Designing a helical minibinder against an ArsR-type protein

The target is an HTH arsR-type domain-containing protein, a member of a family of helix-turn-helix DNA-binding proteins. Its site combines a partly hydrophobic helix near the C-terminus, an acidic loop and nearby strand residues.

Target sequence: MKTNELQMKIDLSKVDLVTDCLKVLSNPDRLKILCVLVEDELNVQQIEIRTNVSQPTLSQQLTVLRKNKLVSTRREGKQIFYELRDIRVLKIMQTLYDLYCRS

Starting design, a minibinder of 93 residues: DSEAERAKIRRVRKEAKARFKALAAKVKAGEITEEEVEEEVVAILELGKGKDEKLVYMLQFQSKQLGNLLPKLGKRLDKLVERLMEEFLAAQQ

Folding the sequences together gives this model.
Amino acid sequence: MKTNELQMKIDLSKVDLVTDCLKVLSNPDRLKILCVLVEDELNVQQIEIRTNVSQPTLSQQLTVLRKNKLVSTRREGKQIFYELRDIRVLKIMQTLYDLYCRS
Amino acid sequence: DSEAERAKIRRVRKEAKARFKALAAKVKAGEITEEEVEEEVVAILELGKGKDEKLVYMLQFQSKQLGNLLPKLGKRLDKLVERLMEEFLAAQQ
């Protein structure tokens, strides 16, 4: 019973916020999309190529990410570019990388 | 928050990505020493100094990916980058 050693500063009013975020992250296609957006701002074609998530699923998942404010968009000519918006997600992705993708 | 500031951040991000890609190629080809890798990573992270906190964390993530190509250097590189990150973010408050 060593959990209290971590000095958990629990604010239970935040649980729904965290759960909502985790629900968005728990989809494999959305996670792949977020992973490729860590490095750069990408248009839809670039995301499709790098994730191998094909249409119409790609558009559906990008919509979920945008509506949940995890990504933002920028128009450049006729193209729509996506980038990570939420720094908390970036930090979560780094933690997951450290735990699962170590050399 | 202005479009001009966002454009600057995009340019820095593009430059950093290109330099990390070139660095990875040199590592794979055996054309670069560990000290030279560390120096280049520091220089790339310096591009993020005084910019956007998100950019600084994105550069850290790219350095971790590079470190996977260099098993012996990877942990040392991670520690170097963590120290620089703390310095840069503290200066930004």
């Amino acid at each position: 019973m060593k959990t209290n050693e971590l000095q958990m500063k629990i604010d239970l009013s935040k649980v729904d916020l965290v759960t909502d975020c985790l629900k968005v992250l728990s989809n494999p296609d959305r996670l792949k999309i977020l992973c490729v957006l860590v490095e750069d701002e990408l248009n839809v074609q670039q995301i499709e190529i790098r994730t191998n998530v094909s249409q119409p699923t790609l558009s559906q998942q990008l919509t979920v990410l945008r509506k949940n404010k995890l990504v933002s968009t920028r128009r450049e000519g006729k193209q729509i570019f996506y980038e990570l918006r939420d720094i908390r997600v970036l930090k979560i992705m780094q933690t997951l990388y450290d735990l699962y993708c170590r050399s | 928050d202005s479009e001009a500031e966002r454009a600057k951040i995009r340019r820095v991000r593009k430059e950093a990505k290109a330099r990390f890609k070139a660095l990875a190629a040199k590592v794979k080809a055996g054309e670069i020493t560990e000290e030279e890798v560390e120096e280049e990573v520091v220089a790339i992270l310096e591009l993020g100094k005084g910019k956007d906190e998100k950019l600084v964390y994105m550069l850290q993530f790219q350095s971790k990916q590079l470190g996977n190509l260099l098993p012996k250097l990877g942990k040392r590189l991670d520690k170097l980058v963590e120290r620089l990150m703390e310095e840069f973010l503290a200066a930004q408050q």

All structures and judgments about binding here come from computation, and none from experiment.

At the start, binder helix 3 lies against the target helix bearing Ile87, Leu90, Gln94, Tyr97 and Asp98, while binder helix 1 approaches the target loop from Glu39 to Glu41. Every edit is to the binder, and each variant is built on, and compared with, the best design so far.

The first variant combines Arg10Tyr, Lys17Leu, Tyr57Trp and Phe61His. Arg10 rests against target Arg74, and Lys17 forms a salt bridge with target Asp40. Tyr57 covers target Ile87, Leu90 and Lys91, and Phe61 covers target Val38, Gln94 and Tyr97. The set is predicted to be very harmful. No reliable bound arrangement emerges, so blame is hard to assign, though a polar histidine may suit the patch under position 61 poorly.

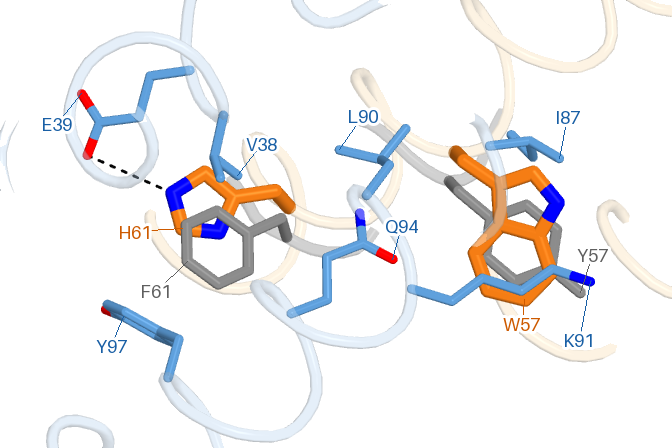
Tyr57Trp and Phe61His near target Ile87, Leu90 and Tyr97, with old side chains gray, new ones orange and target residues blue. Dashes in these pictures mark polar contacts in a single prediction; a bond that most other predictions lack is treated as absent in the text.

Next come Glu53Pro, Met58Phe, Gln62Ala and Arg83Glu. The first three positions touch target Ile87, Leu90 and Glu39 respectively, while binder Arg83 has no lasting contact. This variant comes out behind in the prediction, and its placement on the target is uncertain. Proline may disturb helix 3, or phenylalanine may crowd the interface, but the effects cannot be separated.

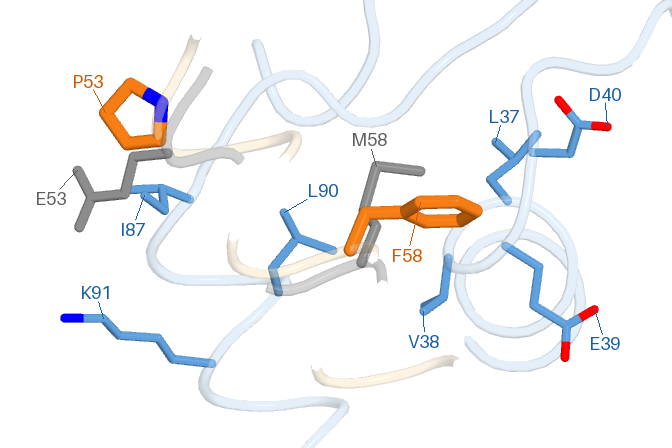
Met58Phe and Glu53Pro beside target Val38, Ile87 and Leu90.

Phe61Ser alone replaces the ring lying on target Val38, Gln94 and Tyr97. It is predicted to be deleterious, and the complex can no longer be modelled with confidence. Serine is probably too small and polar to fill the space between these residues.

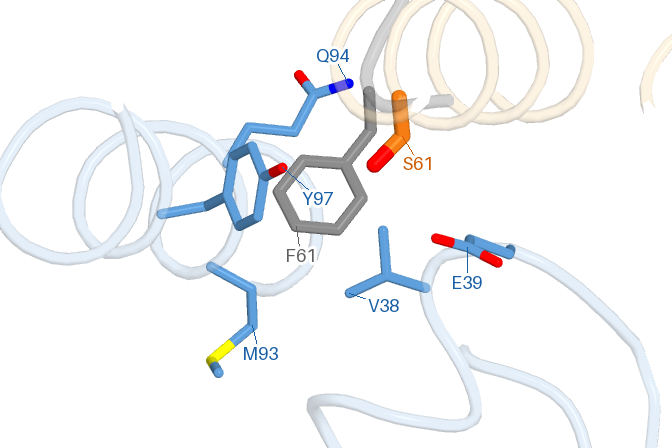
Phe61Ser facing target Val38, Gln94 and Tyr97.

Met58Gln and Gln65Lys alter a methionine resting on target Leu90 and a glutamine hydrogen-bonded to target Glu39. The pair is predicted to be helpful and is carried forward. Gln58 hydrogen-bonds to the backbone of target Val38, while Lys65 makes a salt bridge with target Glu39 and lies against target Tyr97. Both seem suited to the polar edge of the acidic loop, although neither can be credited alone.

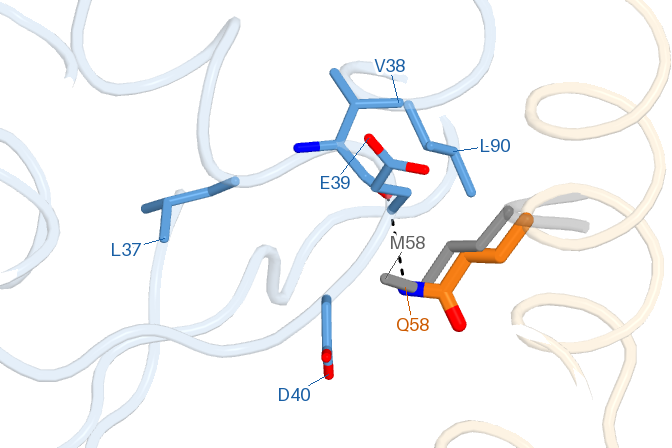
Met58Gln near target Val38, Glu39 and Leu90.

Arg10Ile changes the neighbor of target Arg74, and Gly74Pro changes a helix 4 residue that just grazes target Arg102. Together they come out behind in the prediction. Ile10 keeps its contact without the opposing positive charges, Pro74 has no stable partner, and binder Lys64 leaves target Tyr97. Proline may distort the helix enough to outweigh any relief from repulsion.

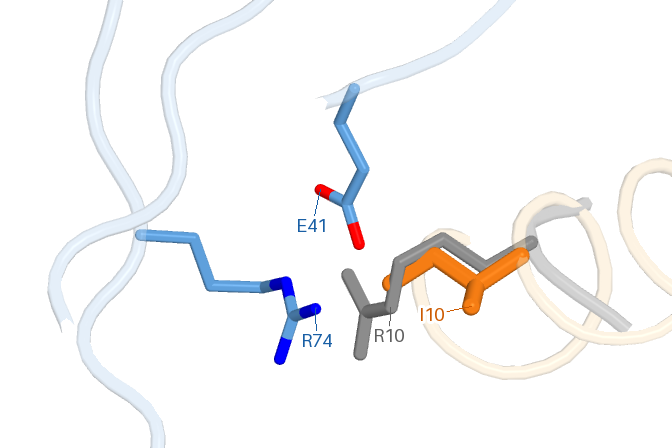
Arg10Ile beside target Glu41 and Arg74.

Lys65Arg and Asp78Tyr act on two salt bridges, to target Glu39 and Arg102 respectively. The combination is predicted to be harmful. Arg65 retains the lysine's contacts, but Tyr78 finds no regular partner, and binder Lys64 and Asn68 also lose contacts. The missing negative charge opposite target Arg102 is a plausible cause, though it is not tested alone.

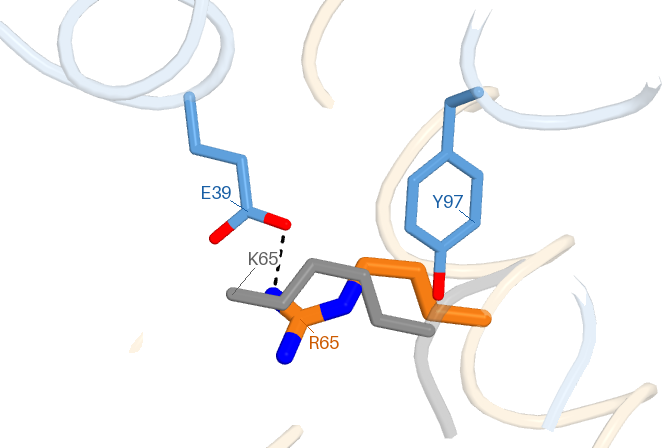
Lys65Arg with target Glu39 and Tyr97.

Another variant brings together Arg10Tyr, Arg13Lys, Gln60Arg and Lys64Asn. Beforehand, Arg10 touches target Arg74, Gln60 brushes target Gln94, and Arg13 and Lys64 pair with target Asp40 and Asp98. The prediction puts this variant far behind. Tyr10 loses touch with the target, and Asn64 contacts only target Tyr97. Lys13 bridges to target Asp40 and Glu83, and Arg60 takes over target Asp98, but binder Lys17 loses its salt bridge. The new charge pairs apparently do not compensate for what is lost.

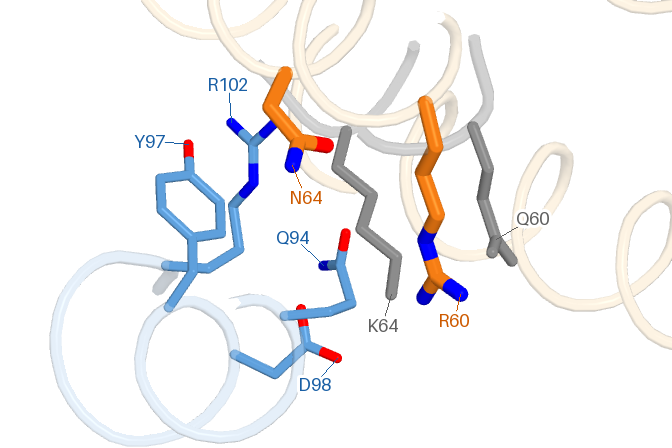
Lys64Asn and Gln60Arg near target Gln94, Tyr97 and Asp98.

Lys65Tyr replaces the lysine that pairs with target Glu39 and leans on target Tyr97. This single edit is predicted to be deleterious. The tyrosine only skims target Tyr97, and binder Tyr57 and Gln58 each lose a hydrogen bond. A flexible, positive side chain seems to fit beside the acidic loop better than a neutral ring.

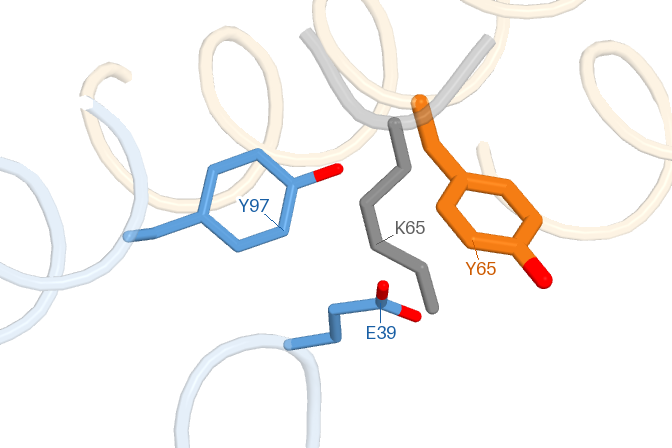
Lys65Tyr beside target Glu39 and Tyr97.

Gly74Gln adds a side chain where the binder scarcely reaches target Arg102. It comes out ahead in the prediction and joins the best design so far. Gln74 now lies against that arginine, as does binder Lys64, which gives up target Tyr97. Glutamine probably extends the interface, and it may also steady helix 4, since it favors helices more than glycine does.

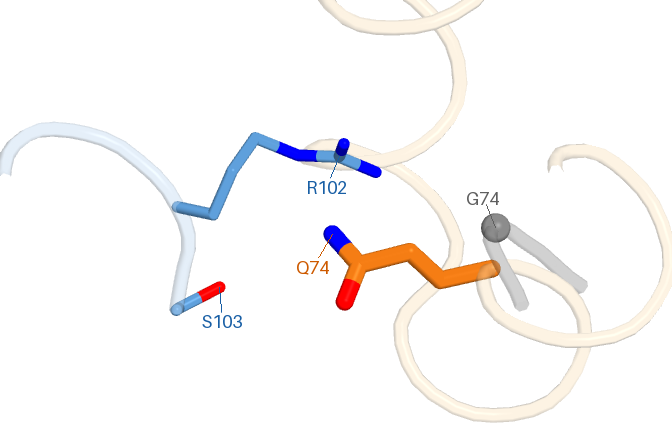
Gly74Gln next to target Arg102 and Ser103.

Arg13Asn and Lys64Val replace the salt-bridge partners of target Asp40 and Asp98. They are predicted to be strongly deleterious. Asn13 hydrogen-bonds to target Asp40 and the Glu39 backbone, and Val64 touches target Tyr97 and Arg102. Both salt bridges are gone, suggesting that neutral contacts are a poor substitute at one or both positions.

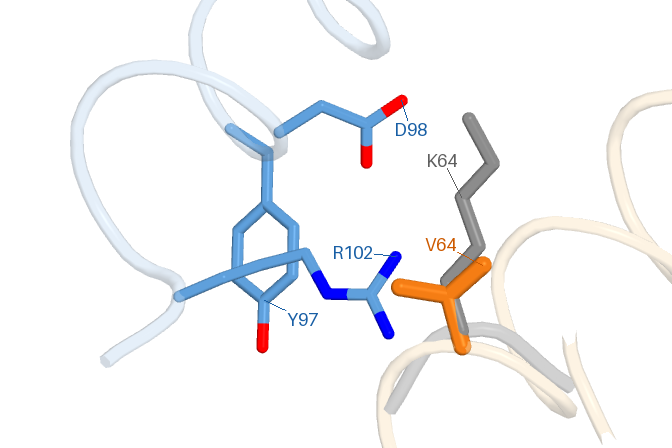
Lys64Val among target Tyr97, Asp98 and Arg102.

Tyr57Leu changes the ring over target Ile87, Leu90, Lys91 and Gln94, while Lys64Arg changes the lysine beside target Asp98 and Arg102. The pair is predicted to be about neutral and is not adopted. Leu57 covers nearly the same surface, and Arg64 preserves the salt bridge and adds a backbone hydrogen bond with target Arg102. Each replacement appears to do much the same job as the original.

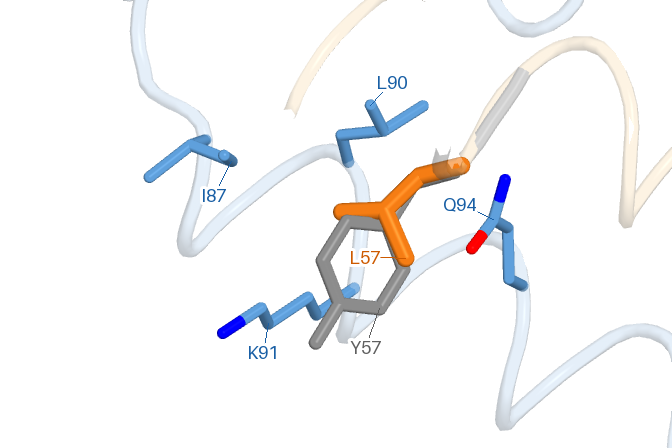
Tyr57Leu against target Ile87, Leu90, Lys91 and Gln94.

Arg13Lys and Gln74Gly edit the residues contacting target Asp40 and Arg102. This variant falls far behind in the prediction. Lys13 still touches target Asp40 but pairs with target Glu83 instead, binder Lys17 loses its salt bridge, and Gly74 hardly reaches target Arg102. Reversing the earlier glutamine edit likely explains part of the drop, and weaker pairing with the acidic loop may add to it.

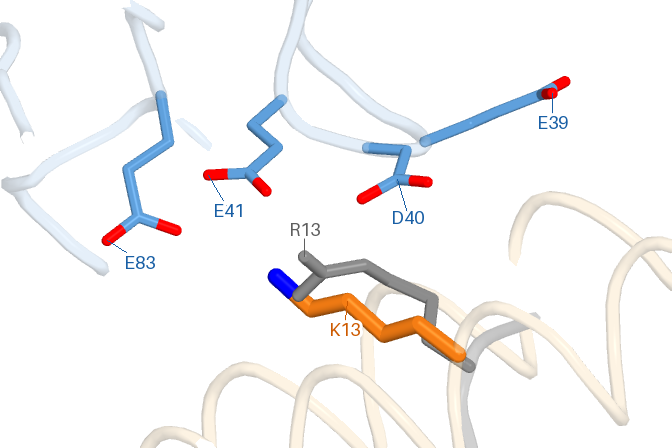
Arg13Lys near target Asp40, Glu41 and Glu83.

Arg13Lys is then combined with Lys54Arg. Arg13 pairs with target Asp40, while Lys54 contacts target Glu83, Ile87 and the Leu84 backbone. These edits are predicted to be harmful. Arg54 reproduces all the lysine's contacts, whereas Lys13 abandons target Asp40 for Glu83. Suspicion therefore falls on position 13, where lysine lacks arginine's reach and broad hydrogen-bonding tip.

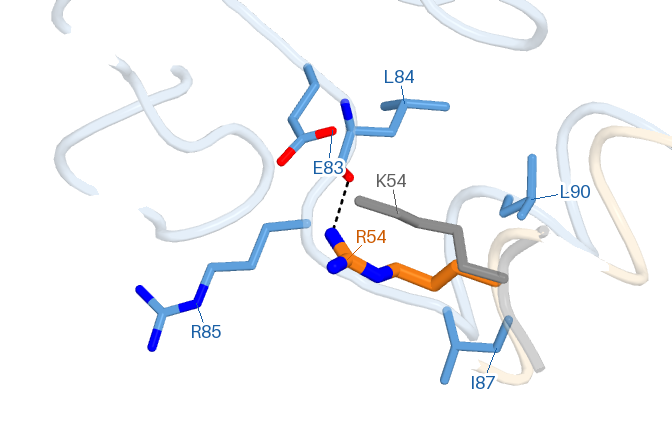
Lys54Arg beside target Glu83, Leu84 and Ile87.

The next variant carries Lys17Ile, Tyr57Leu, Gln60Lys and Lys64Arg. Lys17 pairs with target Asp40 but also sits near target Arg50. Tyr57 covers the patch around target Leu90, Gln60 grazes target Gln94, and Lys64 pairs with target Asp98. The set is predicted to be beneficial, and all four edits are kept. Ile17 rests on target Asp40, Lys60 has no persistent contact, and Leu57 and Arg64 maintain the main interactions. Because those last two were about neutral together, the gain probably involves position 17 or 60, perhaps through less repulsion from target Arg50.

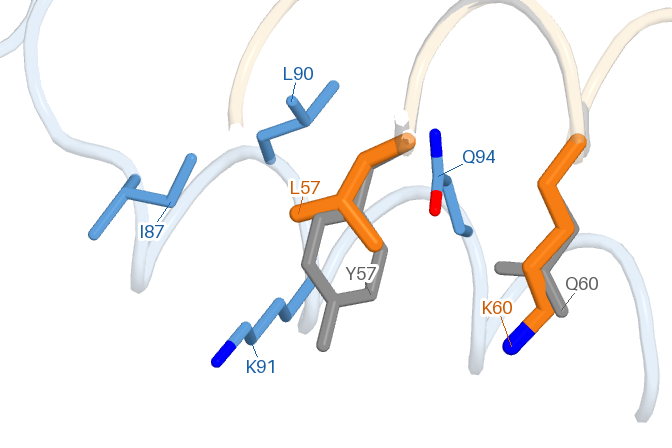
Tyr57Leu and Gln60Lys near target Ile87, Leu90 and Gln94.

Val56Leu alters a residue with no regular target contact, and Gln62Met alters one hydrogen-bonded to target Glu39. The variant comes out ahead in the prediction, so both edits stay. Leu56 still has no partner, Met62 lies along target Glu39, and binder Gln58 gains a hydrogen bond to that glutamate's backbone. The contacts do not clearly explain the gain, though leucine's greater preference for helices may contribute.

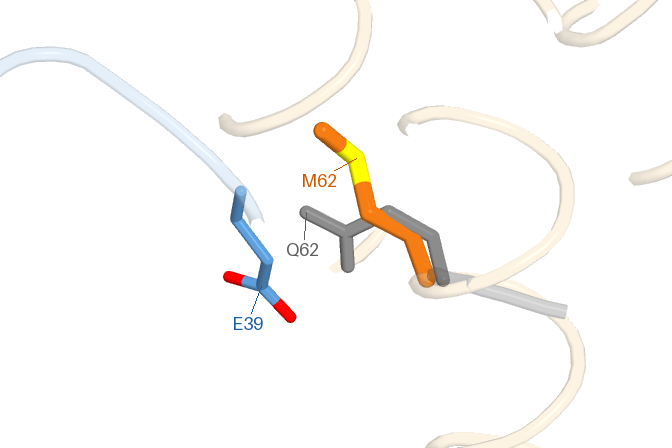
Gln62Met alongside target Glu39.

Arg13His and Phe61Met replace the arginine now bridging target Asp40 and Glu83 and the ring touching target Val38, Glu39, Gln94 and Tyr97. The pair is predicted to be deleterious. His13 makes only a hydrogen bond to the backbone of target Glu39, while Met61 loses that glutamate but keeps the other neighbors. The lost salt bridges, the lost ring or both may be responsible.

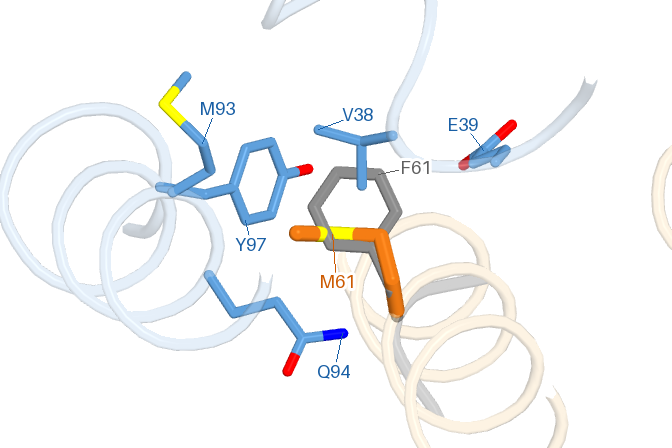
Phe61Met facing target Val38, Gln94 and Tyr97.

The best design overall carries Lys17Ile, Val56Leu, Tyr57Leu, Met58Gln, Gln60Lys, Gln62Met, Lys64Arg, Gln65Lys and Gly74Gln, and it comes out far ahead of the start in the prediction.

Final sequence: DSEAERAKIRRVRKEAIARFKALAAKVKAGEITEEEVEEEVVAILELGKGKDEKLLLQLKFMSRKLGNLLPKLQKRLDKLVERLMEEFLAAQQ

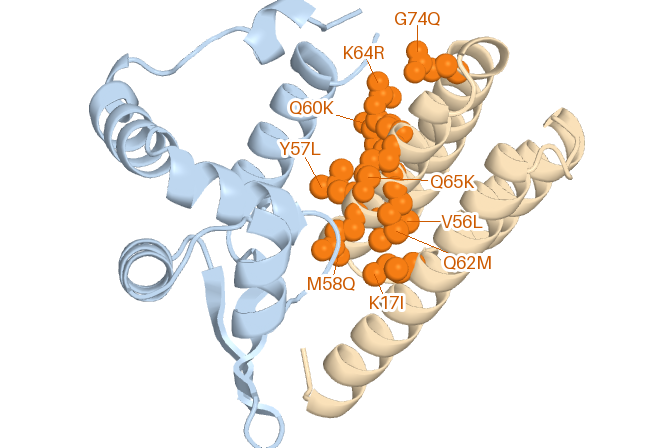
The final complex, with the target pale blue, the binder pale orange and side chains that differ from the start as orange spheres.

Against this target, the predictions favor a hydrophobic center on binder helix 3, with leucine or tyrosine at 57 over target Ile87 and Leu90, and phenylalanine at 61 between target Val38 and Tyr97. Around it they favor complementary charges: arginine at 13 for target Asp40 and Glu83, lysine at 54 for target Glu83, lysine or arginine at 64 for target Asp98, lysine at 65 for target Glu39, and aspartate at 78 for target Arg102. Glutamine at 58 reaches the target backbone, and glutamine at 74 extends the rim.

The predictions disfavor serine at 61, tyrosine at 65 and glycine at 74, each compared through a single edit. With less certainty, because the edits came in groups, they also argue against replacing Arg13, removing the charge at 64 or 78, and putting proline into the binder helices that face the target.